Mutating a minibinder against an LpxR family lipid A deacylase

The target was a lipid A deacylase LpxR family protein: MQKNSLSKLLAASFAFVSISSFAQSVLPSWQEYQDVRAKGISVWQLDIENDSLLFNDKDGFYTSGVRLGQRNVFNTQSTSTIYGWRIGQELYTASDTKLLPSQLSPRDHPYAGWLFGGIYKESADANGRSFRLGLDIGCLGPCAGGDWAQTHLHRLLHQPLPQGWSTQLGNEWGAVFSGEWSPLRWTPASYMDVTPVIKGRFGNIFTDAAAGVTVRAGVLNALPEQRANYAFARVEAKAVAYNATIQGGYFANEHTLVDPKRGVGELELGYVWRGEQFGVNVSIVRRSNEIRQLTNGEGAQNFAKILFSYAL

The starting minibinder was: SEEKRAMIKIIIKIIIATLKLMDDDDDDDDDYDRRRRRRRRDDDDDDDRIFKRAALAVLAALLKALKKL

Backbone model:
Amino acid sequence: MQKNSLSKLLAASFAFVSISSFAQSVLPSWQEYQDVRAKGISVWQLDIENDSLLFNDKDGFYTSGVRLGQRNVFNTQSTSTIYGWRIGQELYTASDTKLLPSQLSPRDHPYAGWLFGGIYKESADANGRSFRLGLDIGCLGPCAGGDWAQTHLHRLLHQPLPQGWSTQLGNEWGAVFSGEWSPLRWTPASYMDVTPVIKGRFGNIFTDAAAGVTVRAGVLNALPEQRANYAFARVEAKAVAYNATIQGGYFANEHTLVDPKRGVGELELGYVWRGEQFGVNVSIVRRSNEIRQLTNGEGAQNFAKILFSYAL
Amino acid sequence: SEEKRAMIKIIIKIIIATLKLMDDDDDDDDDYDRRRRRRRRDDDDDDDRIFKRAALAVLAALLKALKKL
Repeated sequence: MQKNSLSKLLAASFAFVSISSFAQSVLPSWQEYQDVRAKGISVWQLDIENDSLLFNDKDGFYTSGVRLGQRNVFNTQSTSTIYGWRIGQELYTASDTKLLPSQLSPRDHPYAGWLFGGIYKESADANGRSFRLGLDIGCLGPCAGGDWAQTHLHRLLHQPLPQGWSTQLGNEWGAVFSGEWSPLRWTPASYMDVTPVIKGRFGNIFTDAAAGVTVRAGVLNALPEQRANYAFARVEAKAVAYNATIQGGYFANEHTLVDPKRGVGELELGYVWRGEQFGVNVSIVRRSNEIRQLTNGEGAQNFAKILFSYAL
Repeated sequence: SEEKRAMIKIIIKIIIATLKLMDDDDDDDDDYDRRRRRRRRDDDDDDDRIFKRAALAVLAALLKALKKL
């Protein structure tokens, strides 16, 4: 009974999303969701992104991301269909969390928390073609609990407490639609492939588009959630139209004195191991400056990513 | 094939665009102030060098593959 109500909410949420004509084959449906749940496996994921994991003294800008979610995955020999949900929190701060409010520059990144829940459908084939549609609903500002989360994490890790959360952006409800498309996979060797991706987000918290490429080397999986043992490198270029964590909420009466940089680059080096039930992704990321008023030397960011997955 | 060749060219453009975005000083020859800032950032830029070398290696491999097509 309760499973049917949640499933109807998922299908209705996907049907609410307006998608282009080439995405018609990837739209969600109630029957497909039920089939995936009945025939597939359930994979739980805990995704942690944090700049302090790199053991440097720089703790600012995008400083923390934590996501917990579940994927329902149904693979045939040549295709994969996935329905998933996640709850996540992202924390953004000024360049130095030790600065008092009176010491903060108006040209520095504001403090912001983004707490969201999201749903998505993903499809992929063994030739590397994939598509994903998602919708996140959440809140920006004190409602996201960023002060509490970062303060308690810093206490646990015996780090100086963040001093600037009293200046954080105000509360705003947010909705962000997202899409990702990988049109093909180029496989120059059995141990190596190259996958381009195009991404887009549209909403009052984030509106942007990106293009990226991932190179994988090792023991490669053709479909999601299959066994794998590989290293990878990713590059991504993003064009930014709106970023509420920098500019302030779209519907807010007050906006910040900083603007998002129109182009942002990202480089990632990482490793993926996936066994039958357990999987781990680890990586390090460098993101270019996101603030127009700063240089790359001032605003570039480094953080680590760890993803744990467990299949039931 | 023509589609594969076109896609490799697009991939190369994405890598180049990303590397350009990662480098604030790629076309500015007039930043004597950047010399002082660069000195301050040298220890923090070791990760940047590793990432750039990995990206350049991938770019070189893609260019070699494109010549074979």

All structures and binding effects here were computed, not measured.

Our first mutant combined T18V and M22F in the binder's first helix. T18 touched target V235 and hydrogen-bonded to the A237 backbone, while M22 lay against target L267 and R286. The predicted hold was looser, so the starting design remained the running best. No reliable bound arrangement emerged. Losing threonine's hydroxyl may have mattered, but either mutation could have been responsible.

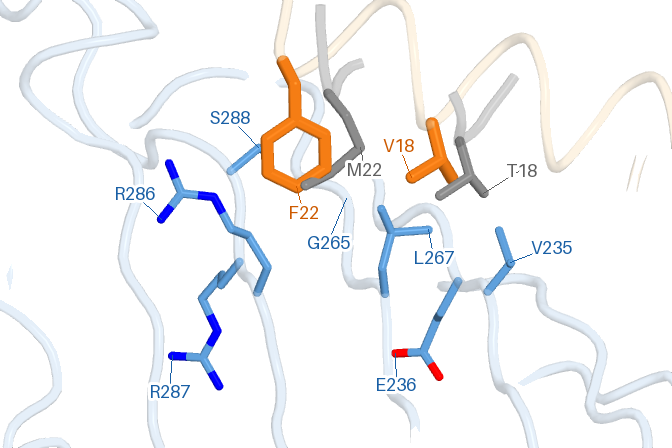
T18V and M22F, with old side chains gray, new ones orange, and target residues, including V235 and L267, blue. These views use one predicted model apiece and draw its polar contacts as dashes; some don't hold up in repeat predictions, and the text doesn't count them.

Next came D24E, at a loop residue salt-bridged to target K261, and K52W, at a third-helix residue without a steady partner. This variant was predicted to bind about as well, and was not kept. The bridge survived, and W52 reached target L269 and N302, but the binder shifted and lost its D48 bridge to target R286, perhaps cancelling the gain.

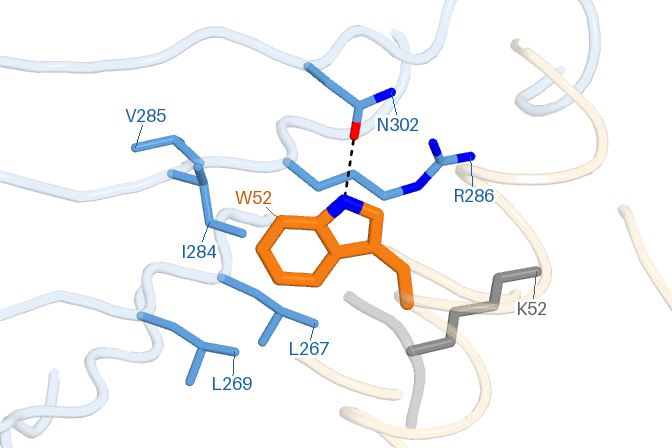
K52W near target L269, I284 and N302, with the old binder overlaid on the new pose.

I14Y replaced a first-helix residue resting on target A211, G212 and V213. Predicted engagement was comparable to the running best, so isoleucine stayed. Tyrosine hydrogen-bonded to the target backbone at A211 and A237, but contacts lost by neighboring binder residues may have offset that.

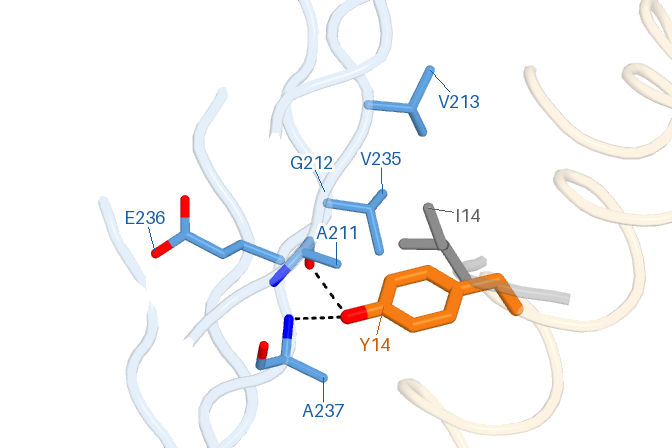
I14Y beside target A211, G212 and A237.

T18N changed the threonine bonded to target A237, while V58W changed a third-helix valine touching target V215. The pair seemed, in the prediction, to disfavor complex formation, and was dropped. The binder could not be placed convincingly, leaving no contacts to explain why.

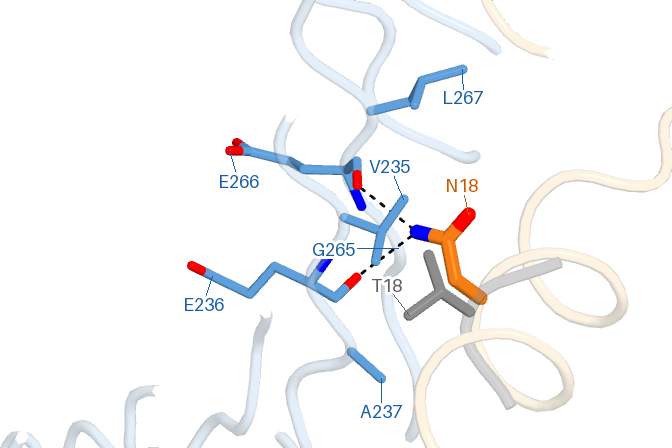
T18N beside target V235, E236 and A237.

I11M altered a first-helix residue lying against target V194, P196 and V213, and D43Y a third-helix residue with no stable contact. Together they strengthened the predicted association and became the running best. M11 kept the same partners and Y43 found none, so the contacts did not explain the gain.

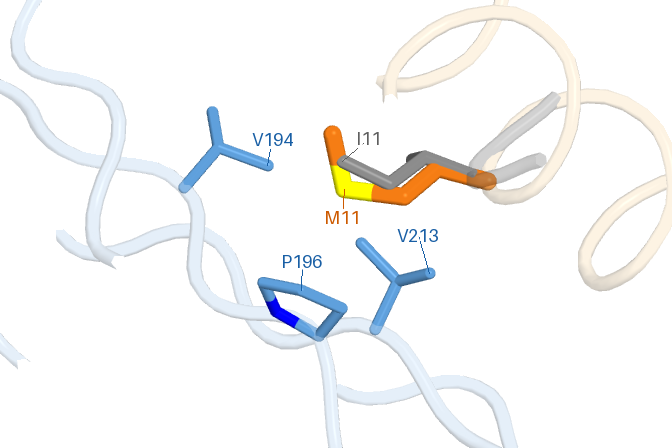
I11M among target V194, P196 and V213.

A61L enlarged a third-helix alanine that only grazed target W186. The modelled hold was tighter, and the mutation was carried forward. Leucine reached both W186 and M192 on the target, probably covering hydrophobic surface that alanine was too short to bury.

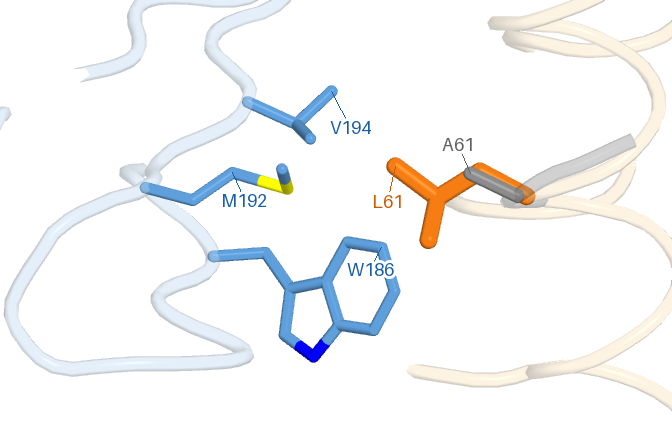
A61L near target W186, M192 and V194.

Then came M7Y, where the first helix met target L184 and P196, with V58I, opposite target V215. This variant was predicted to bind better, and both mutations stayed. Y7 lay against target P183 and L184, and I58 still met target V215. Either larger side chain may have fitted its nonpolar patch more fully.

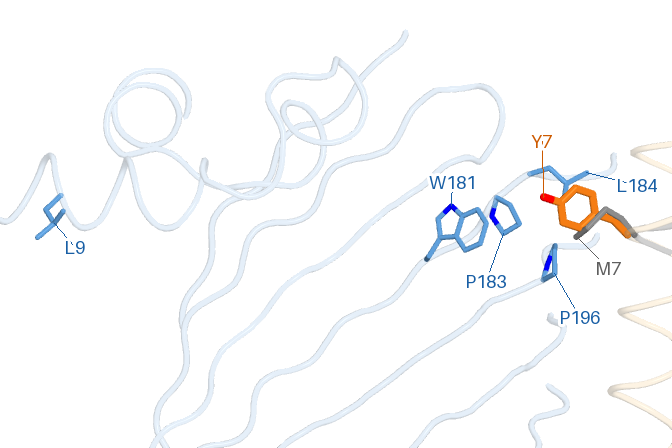
M7Y near target P183, L184 and P196.

R40Q removed the charge from a binder loop residue touching target G297. Computed engagement matched the running best, which kept its arginine. Glutamine made the same contact, suggesting that the positive charge contributed little.

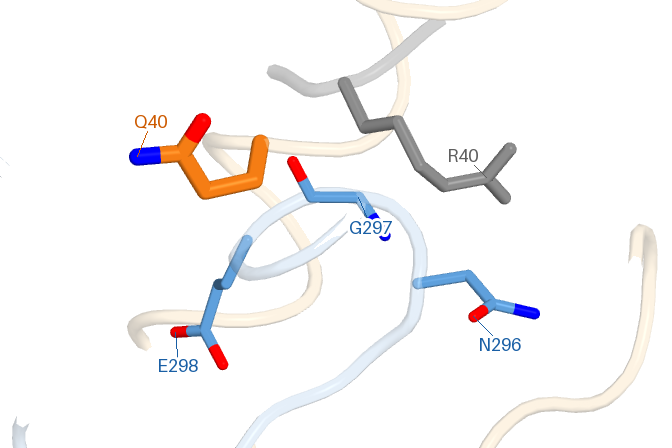
R40Q beside target N296, G297 and E298.

L21I and M22F changed first-helix neighbors, L21 covering target A237 and G263 through G265, and M22 reaching target L267 and R286. The pair seemed to leave predicted complex formation unaffected and was set aside. I21 lost target A237, F22 added target E266, and both kept their backbone hydrogen bonds to target N296. Tolerance of phenylalanine here cast suspicion on T18V in our first mutant, although the surrounding sequence differed.

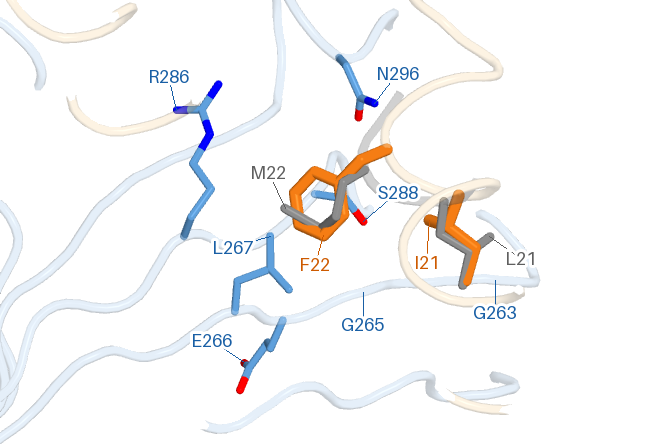
L21I and M22F near target G263, G265, L267 and N296.

I8L changed a first-helix residue that by now lacked a steady contact, and D47M a third-helix residue hydrogen-bonded to target N302. They strengthened the modelled association, giving a new running best. L8 met target W186, although L61 lost it, and M47 rested against target N302. Binder Y43 also gained a hydrogen bond to the backbone of target L54. Better packing at either mutated site could have accounted for the improvement.

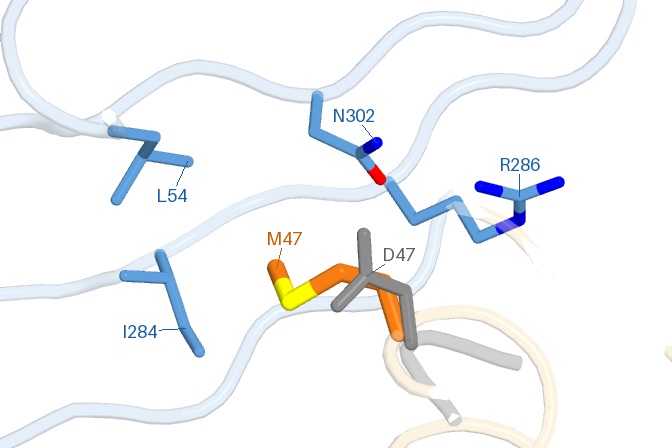
D47M among target L54, I284, R286 and N302.

In the third helix, Y43E replaced that hydrogen-bonding tyrosine, and A54P an alanine touching target L269. The expected hold was neither tighter nor looser, and neither mutation was retained. E43 lost the bond, while P54 kept its contact. Proline often disturbs helices, but this pair was apparently tolerated, suggesting the bond was dispensable.

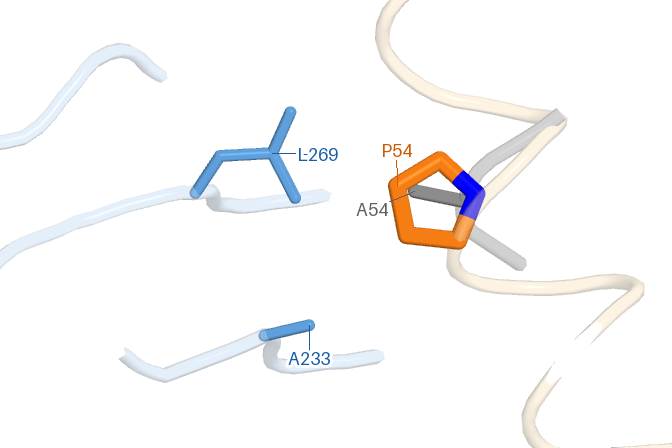
A54P near target A233 and L269.

L21F put a ring where the binder's leucine covered target A237 and G263 through G265. The variant was predicted to bind about as well, so leucine remained. Phenylalanine had the same partners, and its extra bulk apparently bought nothing.

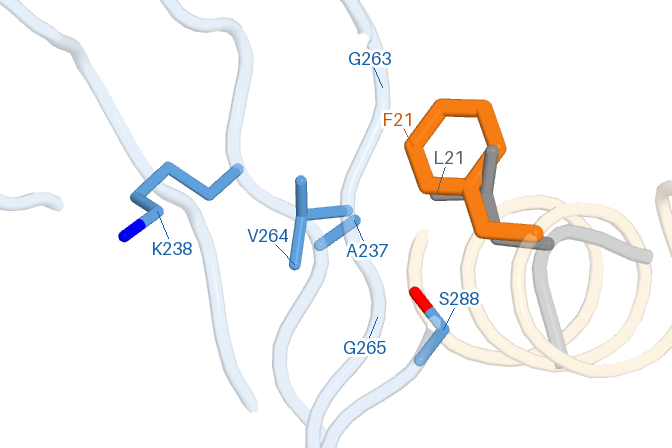
L21F beside target A237, G263, V264 and G265.

M47F and F51L both fell in the third helix, where M47 touched target N302 and F51 spanned target L267 through L269 and I284 through R286. Predicted engagement was similar to the running best, which stood. F47 added target L54 and I284, while L51 lost target I284 and V285. Growth at one position may have compensated for shrinkage at the other.

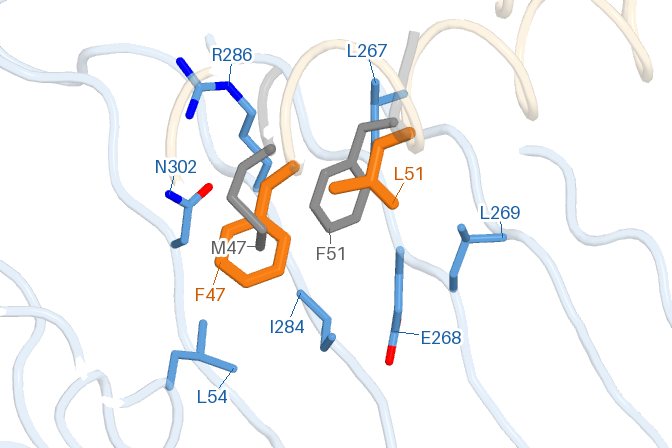
M47F and F51L near target L54, L269, I284 and N302.

R40D reversed the charge of the binder's loop arginine, now without a regular partner. It seemed to leave modelled complex formation unchanged and was not adopted. D40 sat against target D57, an unfavorable pairing of like charges that solvent or loop flexibility may have softened.

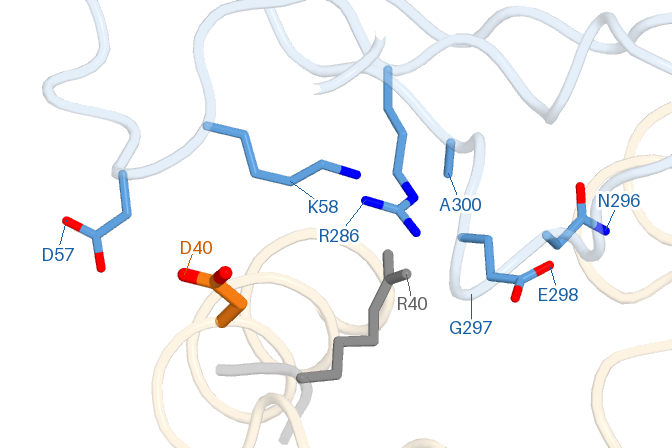
R40D near target D57, K58 and G297.

F51W enlarged the ring spanning the target strands around L269 and I284, while L62F replaced a third-helix leucine touching target W186 and V194. They weakened the predicted association and were discarded. W51 gained a hydrogen bond to target N302, but F62 made no lasting contact, and binder D44 lost its salt bridge to target R286. Either bulkier residue may have kept the helix from seating well.

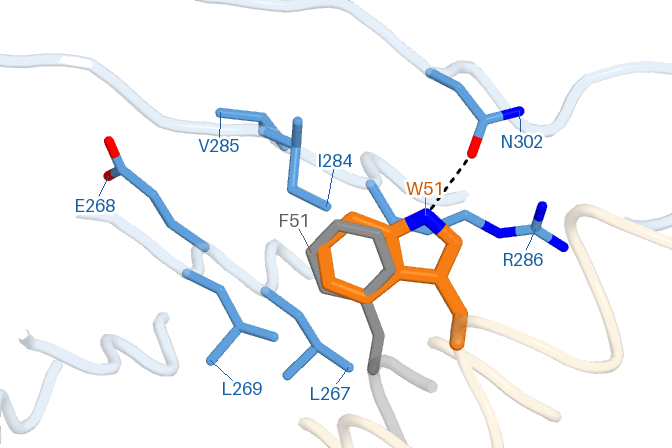
F51W among target L269, I284, R286 and N302.

R37T, in the binder's second helix, and R40Q, in the following loop, replaced arginines that had no consistent target contact. The computed hold was neither tighter nor looser, and the running best stayed. T37 remained unengaged and Q40 only brushed target D57 and K58, suggesting that both positions were peripheral.

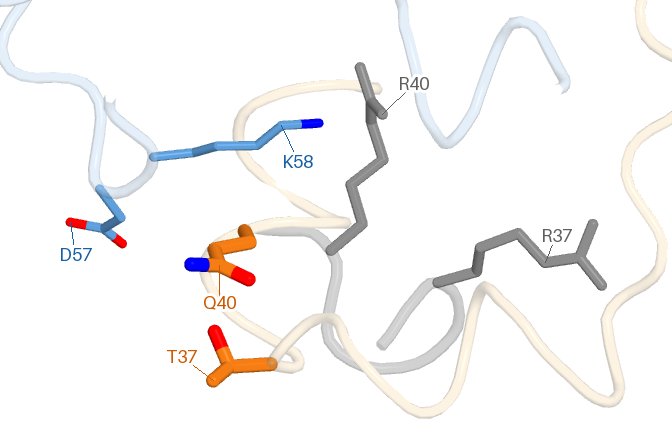
R37T and R40Q with target D57 and K58, the old binder overlaid on the new pose.

The overall best carried M7Y, I8L, I11M, D43Y, D47M, V58I and A61L. It had a confidently modelled interface and was predicted to bind far better than the start.

Its sequence was: SEEKRAYLKIMIKIIIATLKLMDDDDDDDDDYDRRRRRRRRDYDDDMDRIFKRAALAILALLLKALKKL

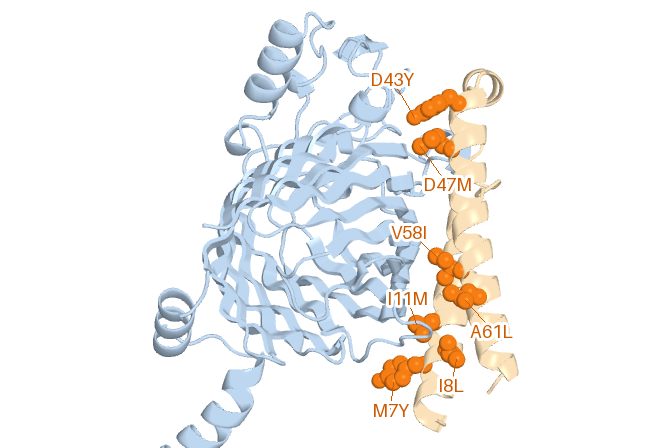
The final complex, with the target pale blue, the binder pale orange, and side chains that differ from the start as orange spheres.

So what did this target want? The predictions favored hydrophobic helix faces laid across its strands and an adjoining loop. On the binder's first helix, that meant Y7, L8, M11, I14 and I15, with sizeable nonpolar residues at 21 and 22. On the third, it meant M47 and F51, then aliphatic side chains at 58, 61 and 62. Only A61L earned individual credit, since the other gains came in pairs.

The favored design also kept binder T18 hydrogen-bonded to the target backbone, and acidic residues at binder positions 24, 44 and 48 facing target K261 or R286. The predictions argued for caution in replacing T18 or enlarging binder positions 51 and 62 together, although both warnings rested on double mutants. They offered no reward for changing the binder's arginines at 37 and 40, or for adding rings at 14 and 21, where aliphatic residues already covered the surface.